# Designing a nanobody against the toxin Doc

Our target is the toxin Doc, from the Terrabacteria group: MIYLTLDELVHVAERTLGGKVEVRDYGLLEAAVARPRASVFGGDAYPDLKAKTAALLHSLARNHALVDGNKRLALAATIAFLGVNGRRLTFSNDEAYDFIIAVATGDLDDVAAIAARIRDSIEPR

Our starting nanobody, numbered sequentially rather than by an antibody scheme, is: QLQLVESGGGLVQAGGSMRLSCAASRNIADFIVGWHRQAPGKQRELVAKIEGGSTDYADSVKGRFTISRDNTKNTVYLQMNSLKVEDTAVYYCAAFDFSTSAEYWGQGTQVTVSS

Nobody has measured binding here; every structure and every effect we discuss is a computed prediction.

1. We begin with S99T, in the binder's CDR3, and the model reports essentially unaltered binding. Ser99 only grazes the target's helical residues Leu28 and Ala31, and threonine does the same. Its extra methyl group apparently finds little to do, so the starting sequence remains our working design.

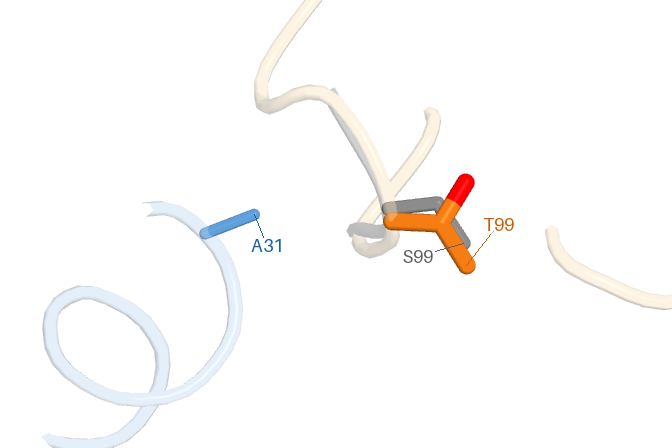
S99T beside the target's Ala31, with the old side chain in gray, the new one in orange and the target in blue. In every panel, a dashed line is a polar contact in that particular model; the text counts only contacts that most of the models share.

2. Together, I32L and G34D in CDR1 and F98H in CDR3 sharply reduce predicted affinity. In the working design, Ile32 rests on the target's Val40, Gly34 lies near its Phe41, and Phe98 sits against its Arg35 and His58. The variant cannot be placed reliably. A carboxylate beside a hydrophobic ring could be costly, as could a smaller, more polar ring at 98, but we cannot separate these effects. We keep none of the three.

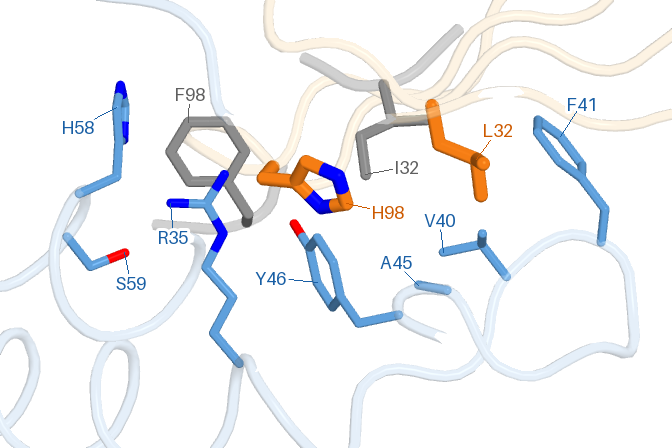
F98H and I32L, with target residues including Arg35, Val40, Phe41 and His58.

3. Now take I32G, V33Y and S99F: the binder is predicted to bind far less readily. Glycine removes the side chain that meets the target's Val40, while large rings replace Val33, at the edge of the target's Phe41, and Ser99, near its Leu28 and Ala31. Lost packing and crowding are both plausible, though we have no dependable structure to check. The working design stands.

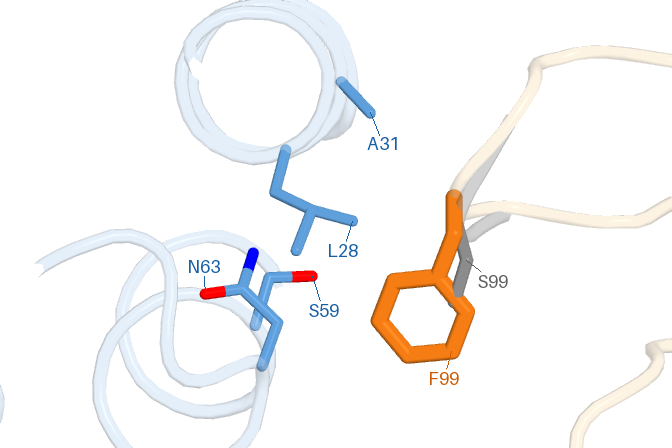
S99F, laid onto the earlier design's pose, near the target's Leu28, Ala31, Ser59 and Asn63.

4. For G53R in CDR2, with F96H and A102K in CDR3, the computed outcome is an improvement in binding. Gly53 hardly reaches the target's Asp110, whereas Arg53 packs against it and makes a backbone hydrogen bond. His96 retains the old ring's contacts with the target's Val40 and Phe41 but gives up Ala38, and position 102 has no steady partner before or after. A positive side chain beside an acidic loop is an attractive explanation, although this step does not isolate it. We carry all three forward.

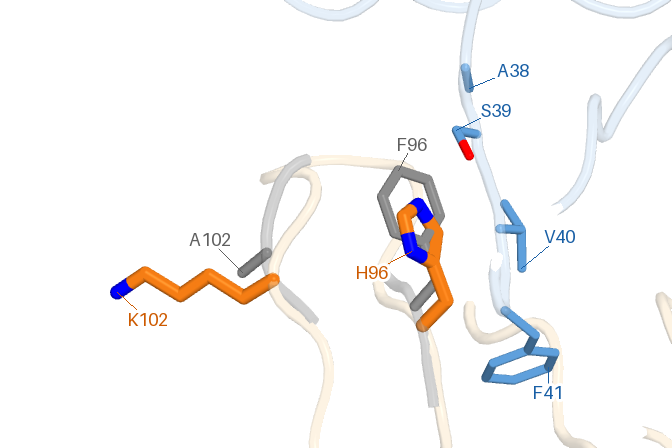
F96H and A102K, with the target's Ala38, Ser39, Val40 and Phe41.

5. The variant with R53G, H96F and F98Y performs worse in the model than the working design. The first two mutations restore starting residues, and Gly53 loses the hydrogen bond and packing with the target's Asp110. Phe96 still meets the target's Val40 and Phe41, and Tyr98 still meets its Arg35 and His58. The visible loss is thus at 53, which makes it our leading suspect, and we set the variant aside.

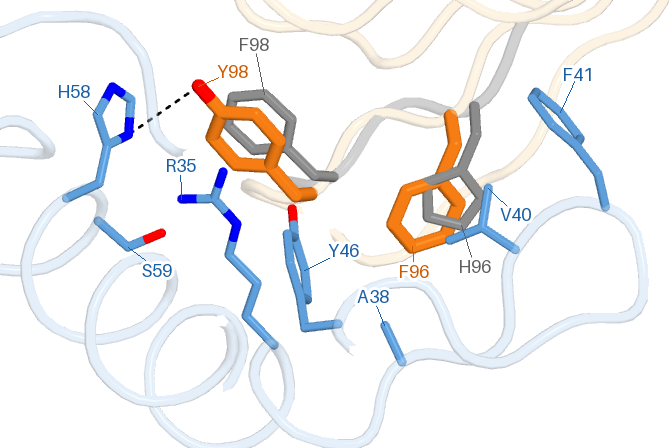
F98Y and H96F among target residues including Arg35, Val40, Phe41 and His58.

6. With I32L, S54G and A95L, the binder is expected to bind less avidly than the working design. Yet Leu32 reaches the target's Phe41 as well as Val40, and the binder's Phe98 gains the target's Val40 and Tyr46. Leu95, like alanine, only skims Phe41, while Gly54 loses a faint contact with the target's Asp110. These contacts do not explain the decline, and the mutations are dropped.

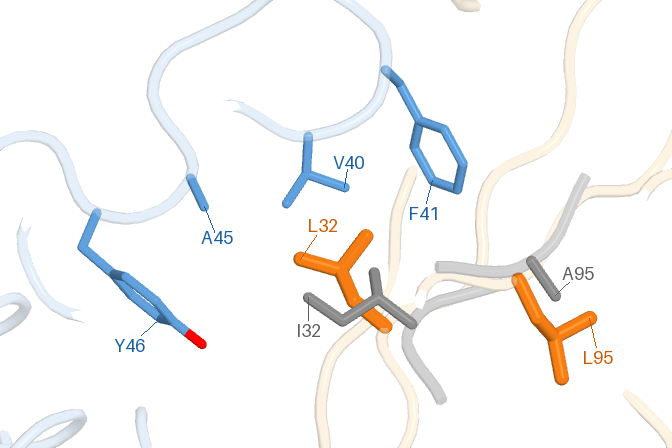
I32L and A95L, with the target's Val40, Phe41, Ala45 and Tyr46.

7. For R53G, H96F and E103M, the model reports severely impaired binding. We have seen these two reversions already, but now CDR3 also loses Glu103, which lies against the target's Phe41 and hydrogen-bonds to its backbone. No convincing complex emerges. Methionine is a poor substitute in such a bond, which may be why this fares worse than step 5, although the two variants also differ at 98. We keep the working design.

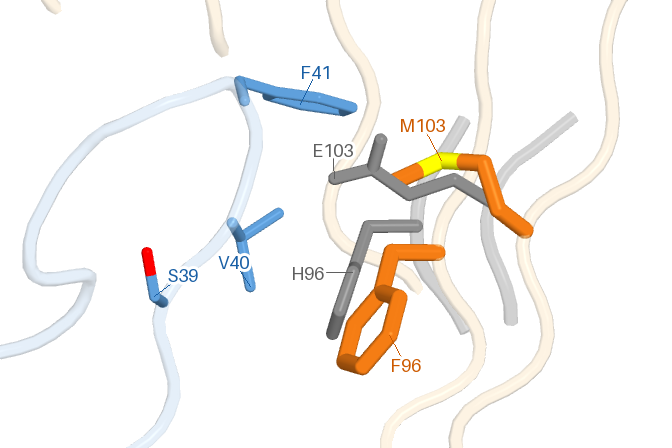
H96F and E103M beside the target's Ser39, Val40 and Phe41.

8. The CDR1 pair D30A and F31D enhances predicted affinity. Neither original residue has a steady target contact; afterward, Ala30 brushes the target's Arg35 and His58, while Asp31 still has none. Elsewhere, the binder's Ile32 gains the target's Phe41, and its Phe98 gains Val40 and Tyr46. In exchange, its Arg53 loses the hydrogen bond to Asp110, and its His96 comes off Phe41. This suggests that the loops settle a little differently, so a mutation may matter without touching the target itself. We adopt both.

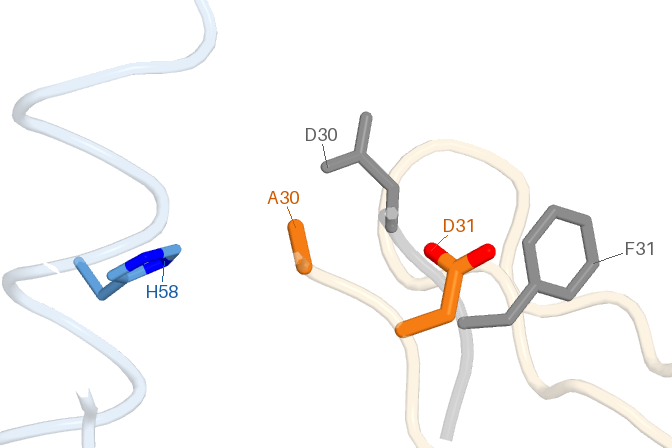
D30A and F31D, with the target's His58.

9. Introduce A94Y and E103M in CDR3, and the binder is predicted to bind much less readily. Both original residues lie against the target's Phe41, with Glu103 also bonding to its backbone. The model finds no trustworthy arrangement for the variant. Tyrosine may fill space that the target's ring needs, and methionine would probably forfeit the hydrogen bond. Neither goes forward.

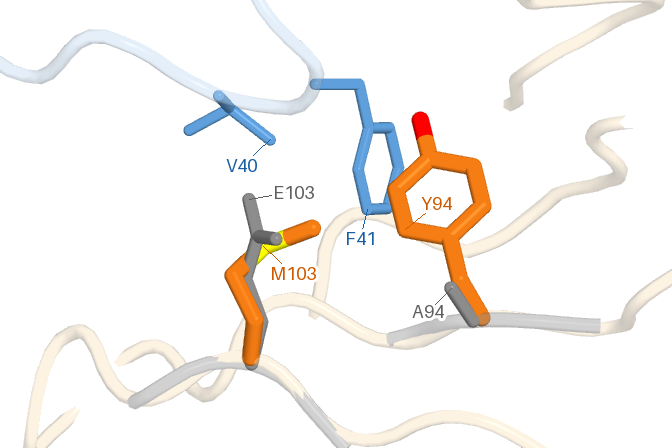
E103M and A94Y, laid onto the earlier design's pose, beside the target's Val40 and Phe41.

10. The computed outcome of G34N with S99G is a large loss of binding. Gly34 sits just within reach of the target's Phe41, and Ser99 of its Leu28 and Ala31; where their replacements sit is uncertain. As in step 2, a side chain at 34 may crowd Phe41, though glycine at 99 could also loosen CDR3. We discard the pair.

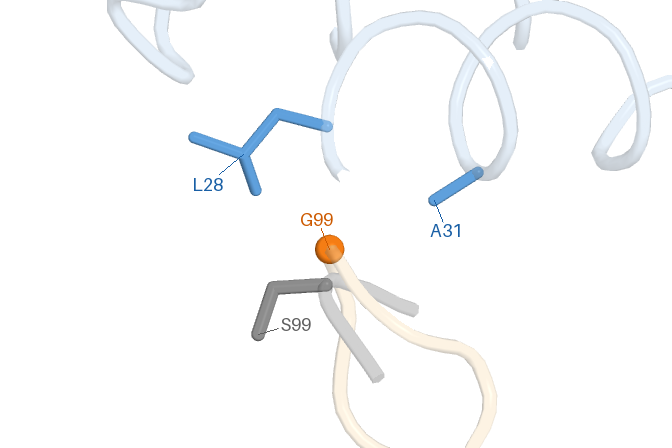
S99G, laid onto the earlier design's pose, near the target's Leu28 and Ala31.

11. In the prediction, the variant with I32Y and F98S performs far worse than the working design. The binder's Ile32 covers the target's Val40 and Phe41, and its Phe98 spans Arg35, Val40 and Tyr46. So one side of this largely hydrophobic patch receives a bulkier residue, while the other loses its ring. A poor fit seems likely, but the variant has no reliable pose to inspect, and we leave it behind.

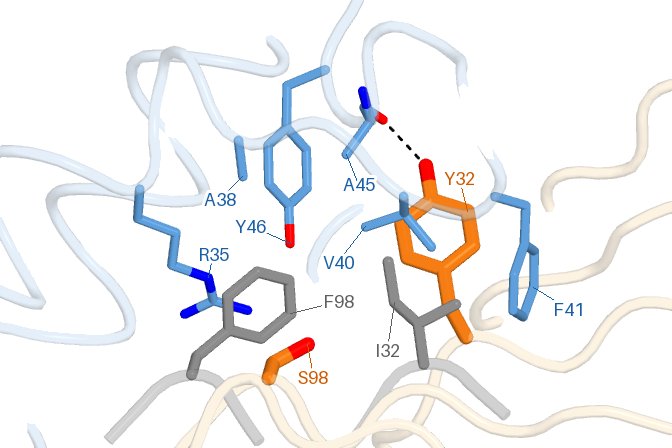
I32Y and F98S, with target residues including Arg35, Val40, Phe41 and Tyr46.

12. The binder with G52V, S54L and E103I is expected to bind far less avidly than the working design. In CDR2, Gly52 and Ser54 lightly touch the target's Asp110 and Ala112, respectively, and larger, greasy side chains may suit that partly acidic surface poorly. Isoleucine's side chain also cannot reproduce Glu103's hydrogen bond to the target's Phe41 backbone. The model cannot settle on a complex, and the working design stays.

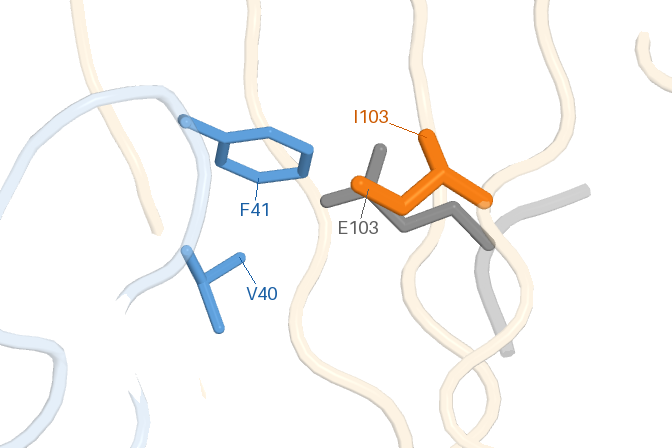
E103I beside the target's Val40 and Phe41.

13. For I32L, E51T and A95L, the model returns greatly impaired binding. The two leucines, at positions bordering the target's Phe41, appeared in step 6 with a milder decline and a defined pose; this time the pose is unresolved. That points toward Glu51 in CDR2, which forms a salt bridge with the target's Arg35 and both packs against and hydrogen-bonds to its Tyr46. Short, uncharged threonine is unlikely to do those jobs. We retain none of these.

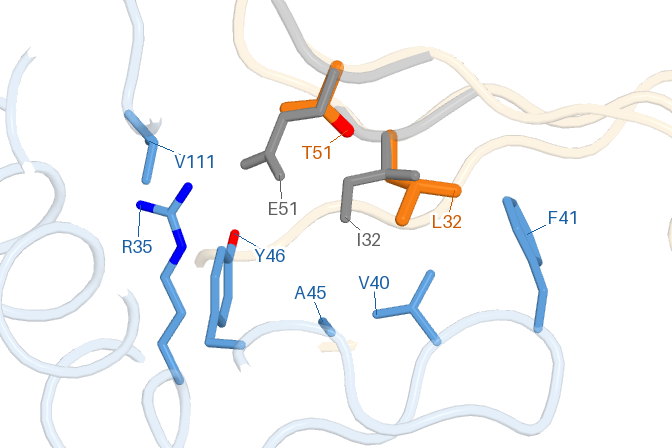
E51T and I32L, laid onto the earlier design's pose, with target residues including Arg35, Val40, Phe41 and Tyr46.

14. The single CDR3 mutation S101Q enhances predicted affinity. Serine scarcely reaches Ala31 on the target's helix, while glutamine packs against it. Here we can credit one mutation, and the likely reason is length: glutamine spans the gap while keeping a polar tip that tolerates water. Gln101 joins the working design.

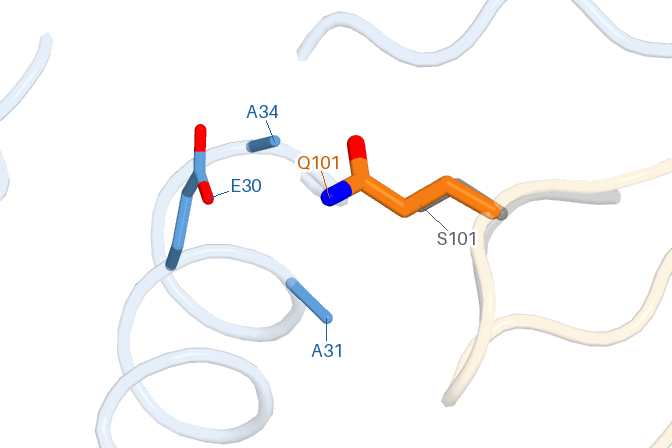
S101Q beside the target's Glu30, Ala31 and Ala34.

15. Add A30V, R53T and E103T, and the binder is predicted to bind more readily. Val30 turns a glancing contact with the target's His58 into packing. Arg53 has only a faint contact with the target's Asp110 by now, whereas Thr53 hydrogen-bonds to it through both backbone and side chain, a natural role for a hydroxyl beside a carboxylate. Thr103 gives up the bond and most of the contact with the target's Phe41, so Glu103 is dispensable, at least in this company. All three go forward and share the credit.

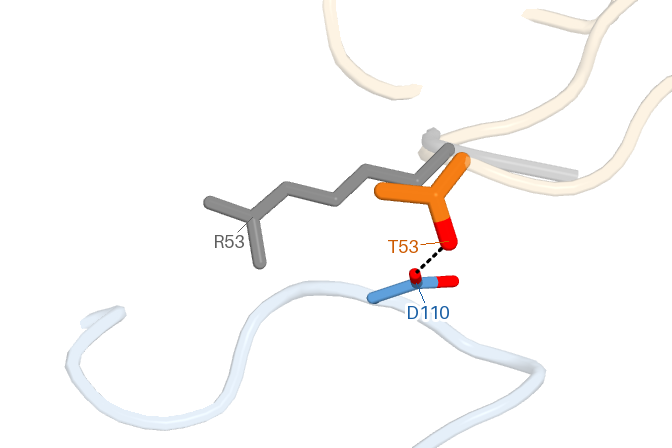
R53T beside the target's Asp110.

16. For H96F with Q101F, the computed outcome is a large loss of binding. Phe96 meets the target's Val40 just as histidine does, and Phe101 extends from the target's Ala31 to its Ala34, Arg35 and Ala38. The broader contact gives no obvious reason for the loss. Perhaps the new ring disturbs Arg35, the salt-bridge partner of the binder's Glu51, but that is conjecture. We keep His96 and Gln101.

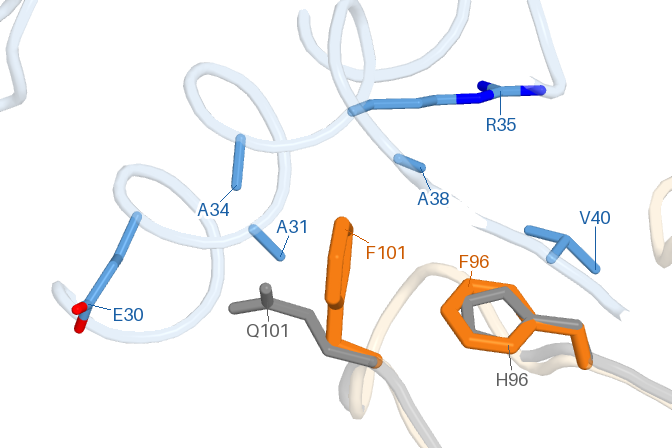
Q101F and H96F, with target residues including Ala31, Ala34, Arg35, Ala38 and Val40.

17. The variant carrying E51R, G52R and S99F performs far worse in the model than the working design. Arg51 puts a positive charge where glutamate pairs with the target's Arg35, so repulsion is a reasonable guess. Arg52 adds bulk near the target's Asp110, as Phe99 does near its Leu28 and Ala31. Without a credible complex we cannot divide the blame, and we pass over all three.

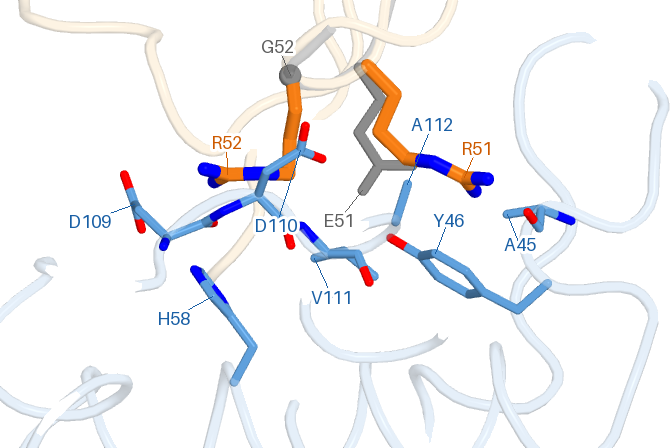
E51R and G52R, laid onto the earlier design's pose, with target residues including Tyr46, Asp109, Asp110 and Val111.

18. With H96V alone, the binder is expected to bind much less avidly than the working design. Valine keeps the target's Val40 and adds Phe41, but the binder's Phe98 changes partners: it leaves the target's Val40 and Tyr46 for His58 and Ser59, making a backbone hydrogen bond to the latter. We might infer that histidine at 96 helps position this part of CDR3 in a way that a small, branched residue cannot. His96 stays.

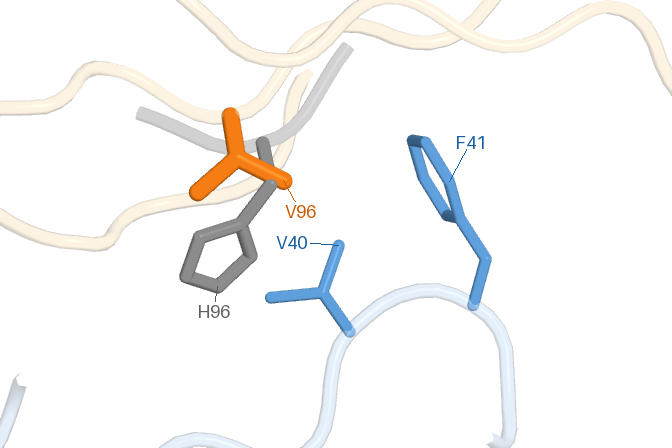
H96V beside the target's Val40 and Phe41.

Our best design overall is therefore the one from step 15: QLQLVESGGGLVQAGGSMRLSCAASRNIAVDIVGWHRQAPGKQRELVAKIEGTSTDYADSVKGRFTISRDNTKNTVYLQMNSLKVEDTAVYYCAAHDFSTQKTYWGQGTQVTVSS

It differs from the start by D30V, F31D, G53T, F96H, S101Q, A102K and E103T. Its predicted binding is far better, and the model is confident about its interface.

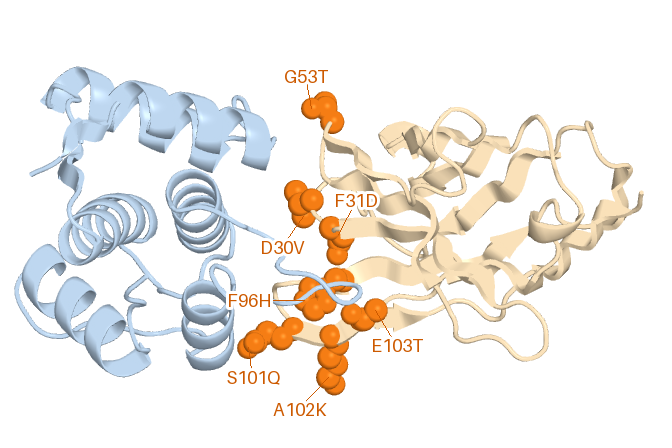
The whole final complex, with the target in pale blue, the binder in pale orange and the side chains that differ from the start as orange spheres.

So what does Doc want from a binder? The predictions favor a close fit around its Val40 and Phe41 loop. The binder's Ile32 touches both residues, His96 meets Val40, and Lys49, Ala94 and the framework residues His36 and Leu46 surround Phe41. Next to this, they favor an acidic Glu51 to engage the target's Arg35 and Tyr46, and an aromatic Phe98 lying across those two residues and Val40.

Around that core, the favored binder has a small hydrophobic Val30 against the target's His58, a hydrogen-bonding Thr53 at its Asp110, and a long, polar Gln101 reaching its Ala31. Of those three, only Gln101 has been tested alone.

The predictions argue against valine at binder position 96 and, less firmly because the mutations come in groups, against enlarging Gly34, Gly52 or Ala94, replacing Ile32 or Phe98, and removing or reversing the charge at 51. At 103, polar threonine is accommodated, while methionine and isoleucine appear only in much poorer variants. Extra hydrophobic contact is no guarantee either: a variant can touch more of Doc and still be predicted to bind it less well.